Interviewer: The target is the sugar 3,4-ketoisomerase QdtA cupin domain-containing protein from an Actinomycetota bacterium.

Target sequence: MTDSKSAMPSWARVITEADGLLGVSEFTDMPFVPQRFFWLSAIKGDAIRADHAHRTCHQMLICLAGSLTATITDIDRNVVEHTMSVGTTIHLAPQNWLELSAFSKDAVLGVLASEPYDQSEYITERSEFFGLAS

Starting minibinder: QSEEEAEEIIITLRQLHELVLAQNEGGQIDVYVDKQGRFVVELPNDPTLYIIDAADLDDFEGETYDQRITRNMMKVMAVMLAALRAKQ

The two are predicted to dock like this:
Amino acid sequence: MTDSKSAMPSWARVITEADGLLGVSEFTDMPFVPQRFFWLSAIKGDAIRADHAHRTCHQMLICLAGSLTATITDIDRNVVEHTMSVGTTIHLAPQNWLELSAFSKDAVLGVLASEPYDQSEYITERSEFFGLAS
Amino acid sequence: QSEEEAEEIIITLRQLHELVLAQNEGGQIDVYVDKQGRFVVELPNDPTLYIIDAADLDDFEGETYDQRITRNMMKVMAVMLAALRAKQ
């Protein structure tokens, strides 16, 4: 569980070139149509961001610069920590609790989302989140 | 007639790049597709809705609506990332 898998989703890949990295995601392979994109930058290193789950929204998390930690907890209380560095991409499926932490000074996290912002599909209480387990 | 509200401004992708470059501190910049299929950008502490000019977006024959949205979201994201990288 402490072994962070640096696995790219099957629909995204990173290609190393002589002068840099090329990230590629074919739109026919994406599991959702992106309806929203946002990013976080210049986040204080001791801040915790996200700290919620989504009922229905899919997200693709992409580390665009620096580093951060994404801690993902499912409804059965299984926890996985991902150390994200440039190019690290995570598909966050619905009904997973996300915490973002340990932002480096230059960290930039981009997020593609399958739905526009809708507060009603957020879950911000852990007791409610774990109540989804059937 | 006030259906458009003074808070909507049509911008090019070049202007989007300039807007992202001009952002001072950290925060959240949001791009989303509205019910009319337009790409809308919202900036921190700015009530203006910036609408990406459809002329700057791709409309390739043979693509479905979803493929077009996905392609154009990636195009908009690439412009914003280029500006972000230029800021360091």

All structures and effects on binding here are predictions, with nothing measured at the bench.

What happens with the binder's Arg71 to Leu and Leu81 to Ala, both in helix 2?

Designer: The mutant ranks lower, so the starting design remains the current lead. Leu81 rests against the target's Leu64, while Arg71 only grazes the target's Phe27. Alanine may leave a hydrophobic gap, but the mutant cannot be placed reliably, and neither replacement can be singled out.

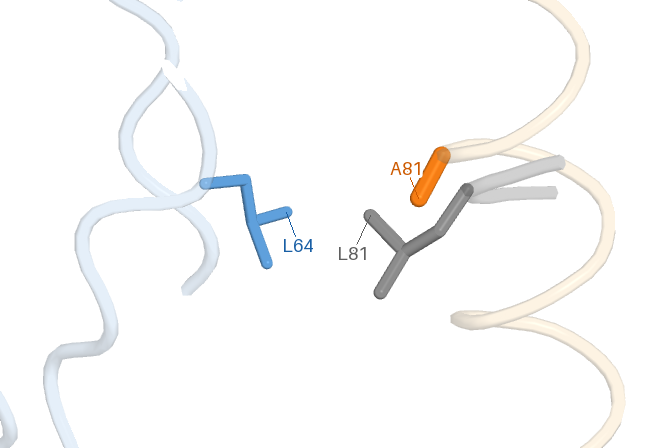
Binder Leu81 to Ala, with the old side chain gray, the new one orange and target Leu64 blue. In every panel, a dashed line is a polar contact in that particular model; a bond that most other predictions lack is treated as absent in the text.

Interviewer: What about Val20 to Phe in helix 1, with Val33 to Ile in strand 2?

Designer: The ranking is essentially unchanged, and the lead stays. Phenylalanine meets the target's Trp39, as valine does. Isoleucine keeps the backbone hydrogen bond to target Gln35 but loses the packing against it, and binder Leu84 loses contact with Trp39. The extra bulk brings no evident net gain.

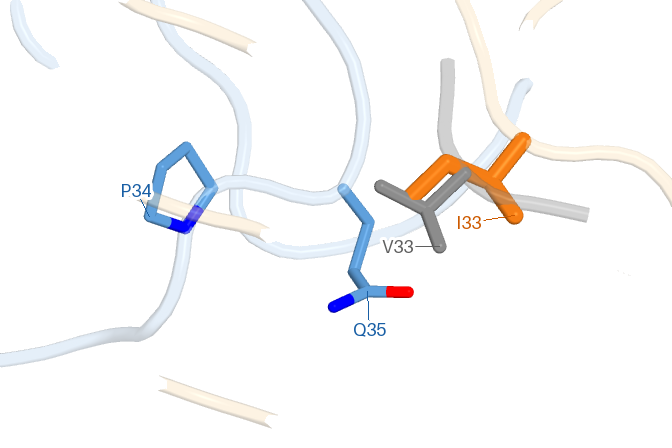
Binder Val33 to Ile, beside target Pro34 and Gln35.

Interviewer: And Asp30 to Glu, in strand 2?

Designer: That is predicted to strengthen binding, and it becomes the current lead. Both acids form a salt bridge with the target's Arg36 and touch its Phe38. Glutamate gives up aspartate's packing against Arg36, while binder Met74 gains contact with target Met30. The longer side chain may let the charges pair more comfortably.

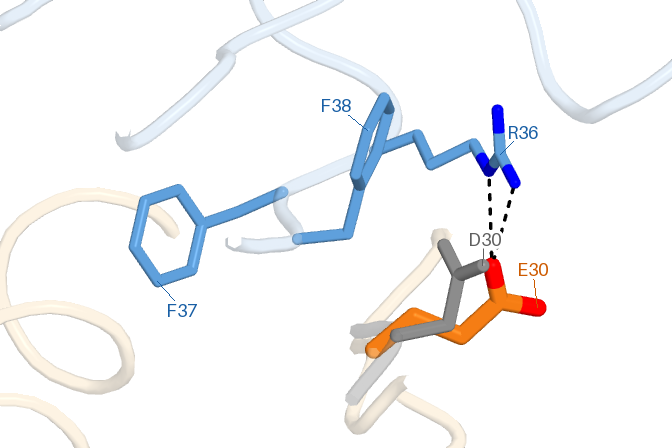
Binder Asp30 to Glu, with target Arg36, Phe37 and Phe38.

Interviewer: How does Met77 to Leu, in helix 2, fare?

Designer: It is strongly disfavored by the calculation. Met77 lies against the target's Phe37 and Leu112, and with leucine no dependable binding arrangement emerges. Both are hydrophobic, so I infer that shape matters: slender, flexible methionine may fit where a branched side chain cannot.

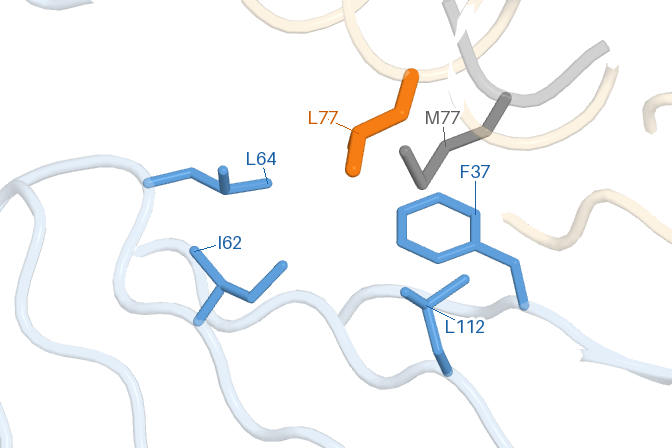
Binder Met77 to Leu, among target Phe37, Ile62, Leu64 and Leu112.

Interviewer: What does Asp66 to Ser do, earlier in that helix?

Designer: It underperforms in silico. Asp66 touches the target's Val33, and the mutant's placement is uncertain. That contact alone does not explain the preference for aspartate.

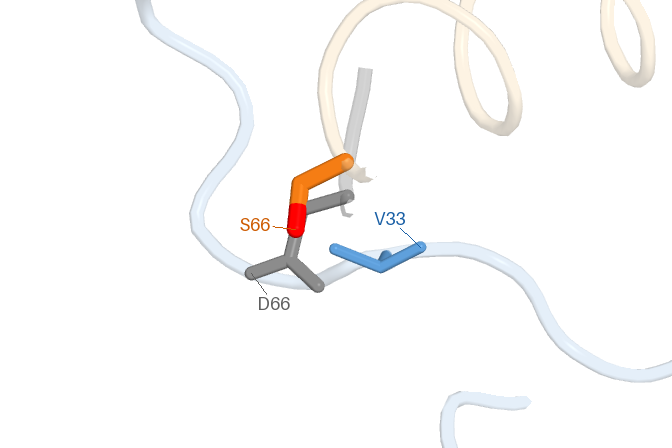
Binder Asp66 to Ser, next to target Val33.

Interviewer: Suppose Ile29 to Trp, in the loop before strand 2, comes with Met77 to Lys.

Designer: The pair ranks far lower. In the lead, Ile29 contacts the target's Trp39, and Met77 its Phe37 and Leu112. The mutant has no trustworthy pose. Tryptophan could crowd the loop, and lysine would bring a charge to a nonpolar patch, but their effects are not separated.

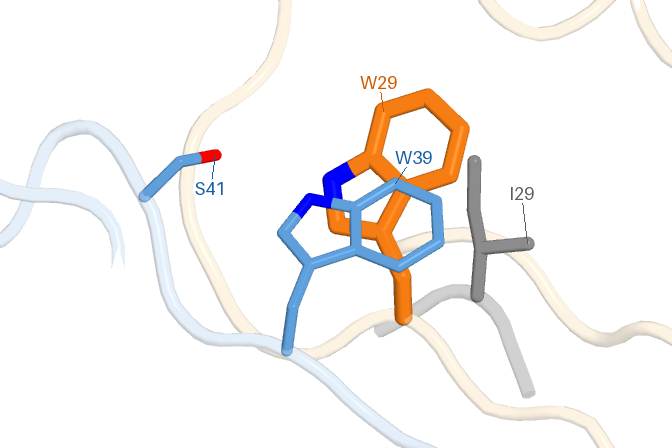
Binder Ile29 to Trp, near target Trp39 and Ser41.

Interviewer: And Ile29 to Met by itself?

Designer: It is predicted to weaken binding. Methionine still reaches the target's Trp39, but binder Met74 loses target Phe27, and binder Met77 loses target Leu112. The stiffer isoleucine may help seat the binder so that helix 2 meets its partners.

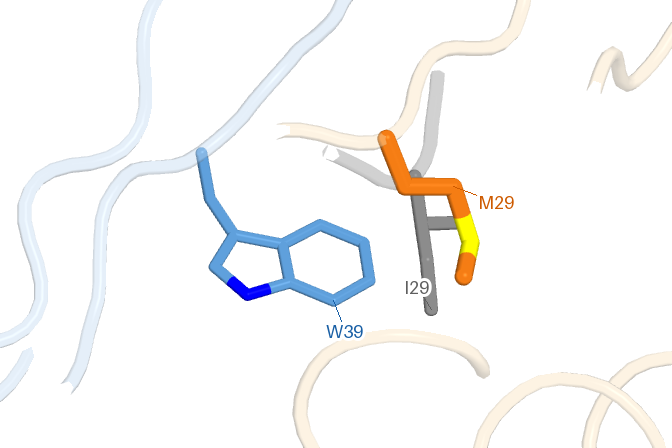
Binder Ile29 to Met, beside target Trp39.

Interviewer: What comes of Met73 to Ile with Leu81 to Tyr, both in helix 2?

Designer: The calculation disfavors them. Met73 lies along the target's Pro34, Gln35 and Arg36, and Leu81 against its Phe37 and Leu64. The mutant's contacts cannot be assigned with confidence. Either isoleucine's branching or tyrosine's large, polar-tipped ring might spoil the fit.

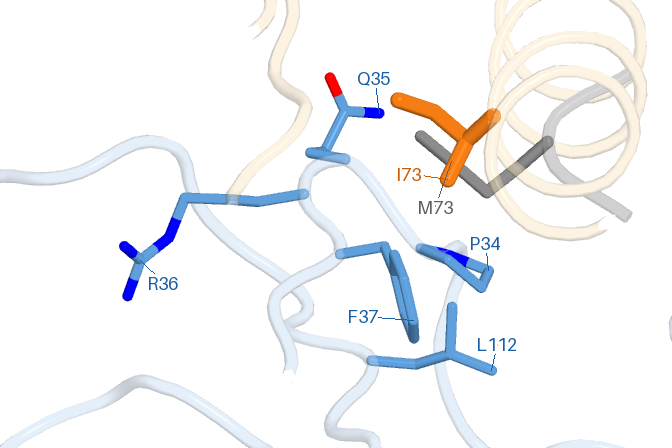
Binder Met73 to Ile, with target Pro34, Gln35, Arg36, Phe37 and Leu112.

Interviewer: How about Ile69 to Met together with Met77 to Leu, in the same helix?

Designer: This mutant underperforms badly in silico. The lead's Ile69 touches target Val33, and its Met77 touches target Phe37 and Leu112, but the mutant finds no clear position. Leucine at 77 is already very costly alone, and methionine at 69 does not rescue it.

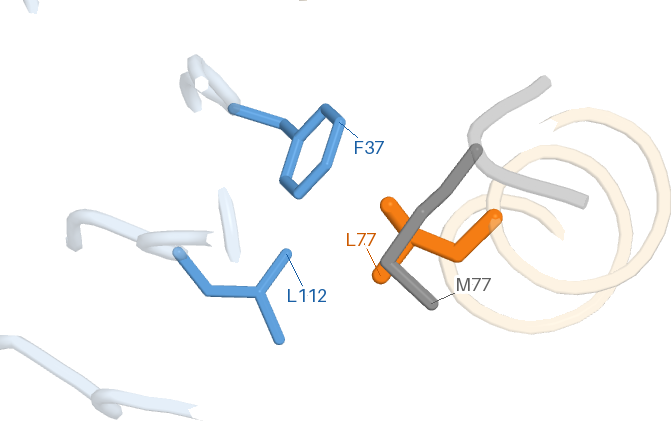
Binder Met77 to Leu, facing target Phe37 and Leu112.

Interviewer: Staying in helix 2, what of Arg71 to Tyr and Met80 to Ser?

Designer: They rank far below the current lead. There, Arg71 leans on the target's Phe27, and Met80 spans its Phe37 and Trp39. Small, polar serine would probably cover those rings poorly, though without a reliable model of the complex, tyrosine could be just as responsible.

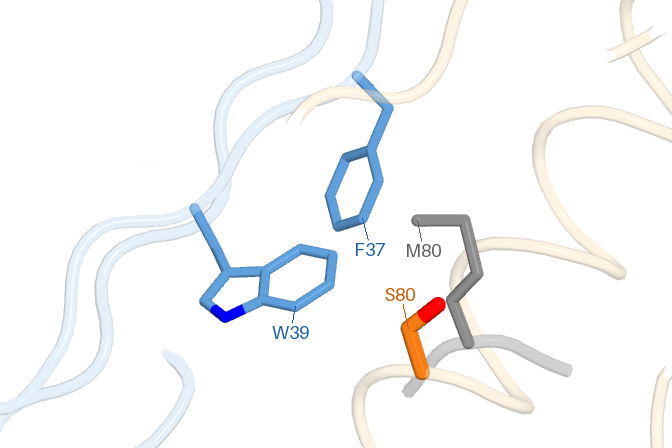
Binder Met80 to Ser, with target Phe37 and Trp39.

Interviewer: What does Arg71 to Ile do alone?

Designer: It is predicted to weaken binding greatly. Arginine contacts target Phe27, while the isoleucine mutant has no settled pose. Every mutant with leucine, tyrosine or isoleucine here ranks lower, although only this one isolates the position. Arginine's reach or charge may supply something that hydrophobicity cannot.

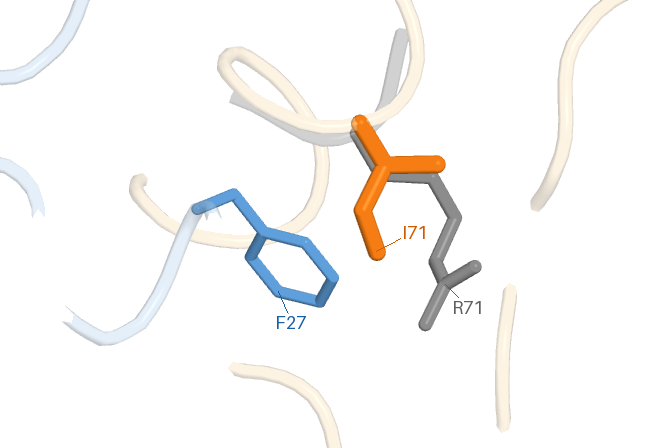
Binder Arg71 to Ile, beside target Phe27.

Interviewer: And Glu25 to Leu in helix 1, with Val31 to Glu in strand 2?

Designer: The calculation heavily disfavors the pair. Glu25 only brushes target Ala42, whereas Val31 makes a backbone hydrogen bond with target Phe37 and nestles against it. The mutant's arrangement is unresolved, but I suspect that burying a charge beside that ring disrupts the strand pairing.

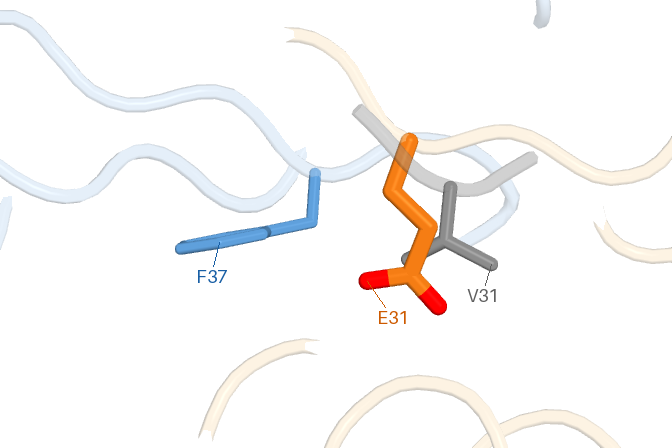
Binder Val31 to Glu, next to target Phe37.

Interviewer: What about Gly26 to Lys in helix 1 and Ala78 to Gly in helix 2?

Designer: This mutant ranks far higher and becomes the current lead, with Glu30 retained. Neither position has a consistent target contact before or after. The contacts therefore do not explain the gain, and neither replacement can take the credit alone.

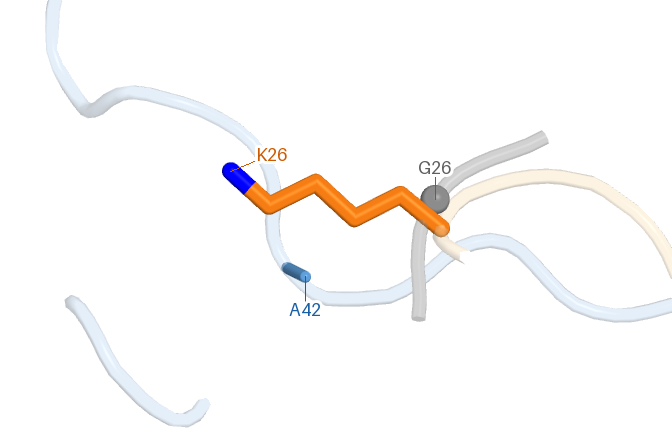
Binder Gly26 to Lys, with target Ala42.

Interviewer: How do Asn24 to Val in helix 1 and Met74 to Ala in helix 2 compare with that?

Designer: They outperform it in silico, and both carry forward into the current lead. Asn24 has no stable partner, but valine meets the target's Trp39. Met74 touches the target's Val24, Phe27, Met30, Pro34 and Leu112, of which alanine keeps only Phe27. Binder Tyr32 also gains target Pro116. The new hydrophobic contacts may outweigh those lost, or alanine may let the helix settle better.

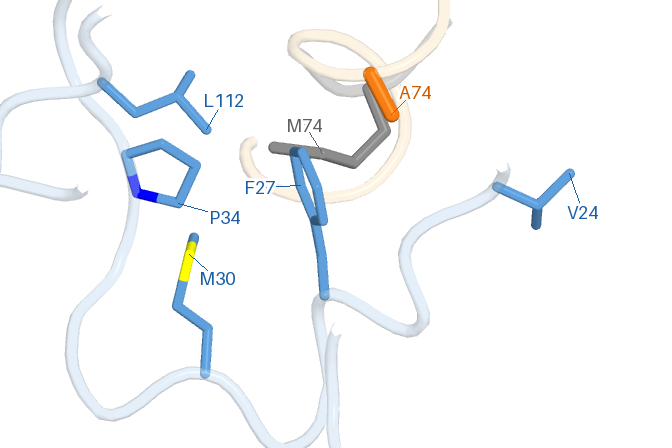
Binder Met74 to Ala, among target Val24, Phe27, Met30, Pro34 and Leu112.

Interviewer: What follows from Glu30 to His in strand 2, with Arg85 to Ile in helix 2?

Designer: Binding is predicted to weaken sharply. In the lead, Glu30 forms a salt bridge with target Arg36, and Arg85 forms one with target Glu17 while touching target Leu21. The mutant cannot be positioned with confidence, and neither new side chain would be expected to preserve its charge pair.

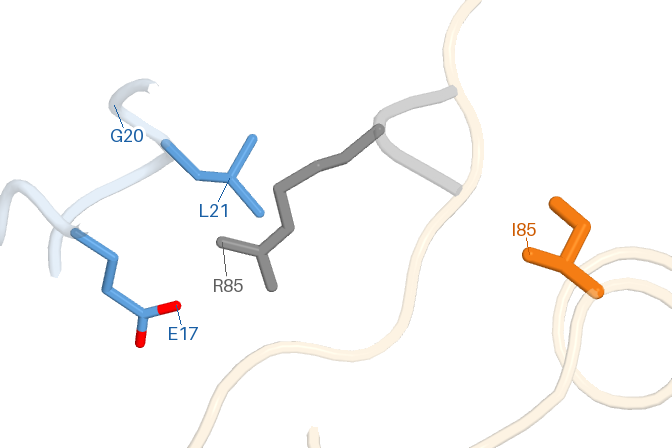
Binder Arg85 to Ile, laid onto the earlier design's pose, with target Glu17, Gly20 and Leu21.

Interviewer: And the binder's Val33 to Leu in strand 2, with Leu84 to Arg in helix 2?

Designer: That ranks much lower. Leucine at 33 preserves both the backbone hydrogen bond and the packing with target Gln35. Position 84 trades the target's Trp39 for its Val108. Binder Glu30 gains target Phe38, but binder Tyr32 and Leu81 lose target Pro116 and Leu64, respectively. Arginine may suit this nonpolar surface poorly, though its effect is not isolated.

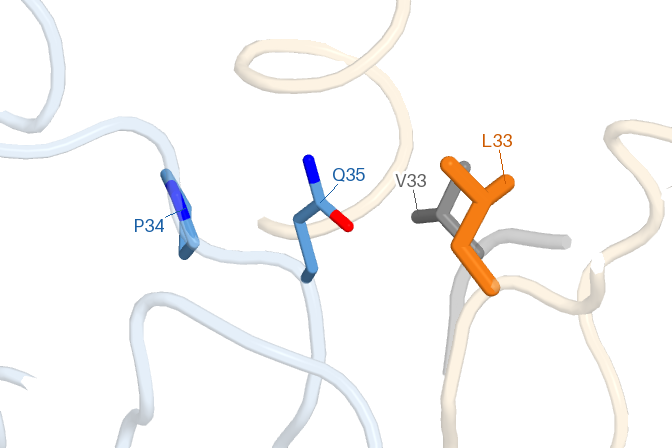
Binder Val33 to Leu, beside target Pro34 and Gln35.

Interviewer: What about Glu30 to Phe in the strand and Leu81 to Phe in helix 2?

Designer: Together they are strongly disfavored by the calculation. Glu30 pairs with the target's Arg36, and Leu81 fits among its Leu21, Phe37 and Leu64. No convincing complex emerges for the mutant. One ring removes the acid needed for the salt bridge, and the other may be too bulky for leucine's space.

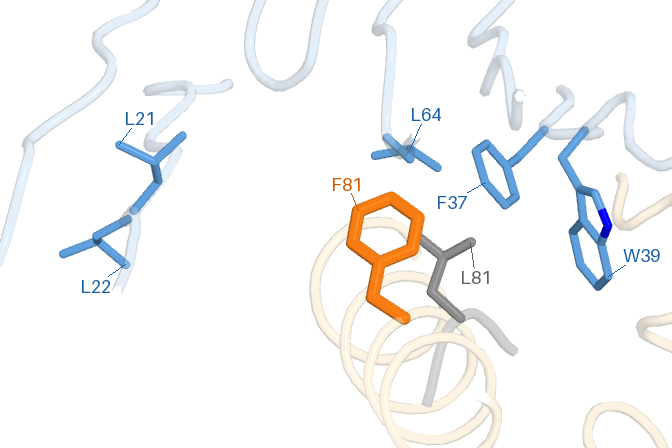
Binder Leu81 to Phe, among target Leu21, Leu22, Phe37, Trp39 and Leu64.

Interviewer: How does Arg85 to Gln, near the end of helix 2, fare alone?

Designer: It underperforms by a wide margin in silico. Glutamine keeps neither the salt bridge to target Glu17 nor the contact with target Leu21. The binder's Val24, Tyr32 and Leu81 also lose the target's Trp39, Pro116 and Leu64, respectively, although binder Glu30 gains target Phe38 and binder Met80 gains target Phe37. This suggests that a long, positive side chain anchors the helix end, consistent with the mutant carrying isoleucine here.

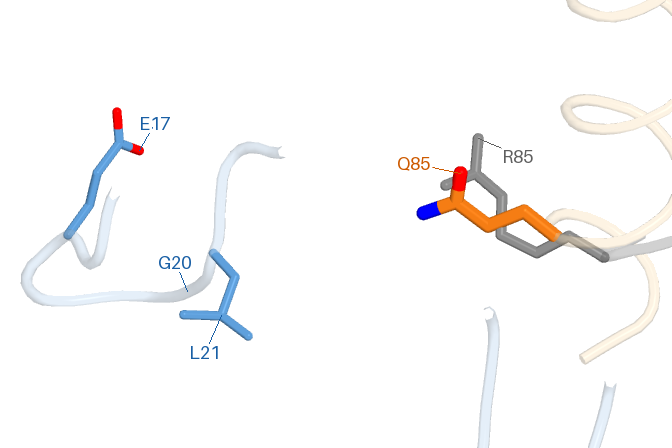
Binder Arg85 to Gln, with target Glu17, Gly20 and Leu21.

Interviewer: And Glu30 to Met in strand 2, with Asp66 to Leu in helix 2?

Designer: The pair ranks far lower. In the lead, Glu30 pairs with target Arg36 and Asp66 touches target Val33, while the mutant's placement is doubtful. Losing the salt bridge is a plausible cause, but the earlier serine replacement shows that position 66 is sensitive too.

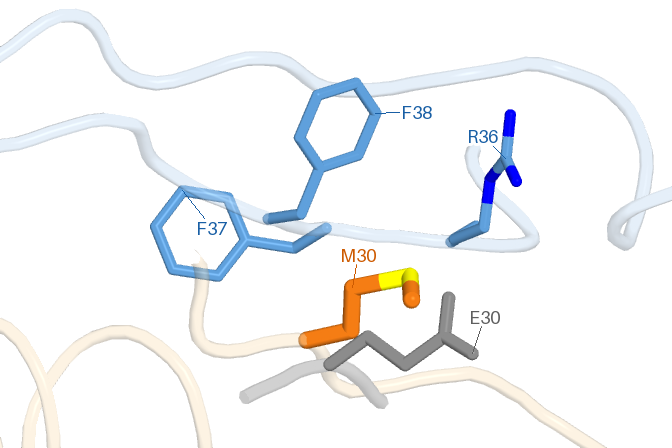
Binder Glu30 to Met, with target Arg36, Phe37 and Phe38.

Interviewer: Which design comes out best overall?

Designer: The one combining Asn24 to Val, Gly26 to Lys, Asp30 to Glu, Met74 to Ala and Ala78 to Gly. It ranks far higher than the start, and its interface is predicted with confidence.

Final sequence: QSEEEAEEIIITLRQLHELVLAQVEKGQIEVYVDKQGRFVVELPNDPTLYIIDAADLDDFEGETYDQRITRNMAKVMGVMLAALRAKQ

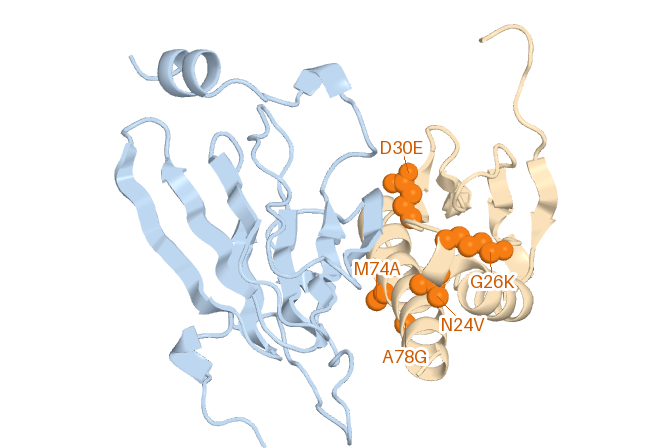
The whole final complex, with the target pale blue, the binder pale orange and side chains that differ from the start as orange spheres.

Interviewer: What does this target want from a binder?

Designer: The predictions favor a paired strand beside a largely hydrophobic helix face. The binder's Val31 and Val33 make backbone hydrogen bonds to the target's Phe37 and Gln35. In helix 2, Met73 follows the target's Pro34 to Arg36 stretch, Met77 meets its Phe27, Phe37 and Leu112, and Leu81 meets its Leu21, Phe37 and Leu64. Nonpolar binder residues at 20, 24, 29, 80 and 84 surround the target's Trp39.

They also favor complementary charges: glutamate at 30 for target Arg36, and arginine at 85 for target Glu17. Single replacements support keeping the binder's Ile29, Asp66, Arg71 and unbranched Met77. Lys26 with Gly78, and Val24 with Ala74, are supported only as pairs.

The calculations argue against removing the salt bridges, putting charges at binder positions 31, 77 or 84, shrinking Met80, or making Leu81 tiny or aromatic, although most of that evidence comes from double replacements. Even a swap between hydrophobic residues can weaken predicted binding, so shape needs as much care as polarity.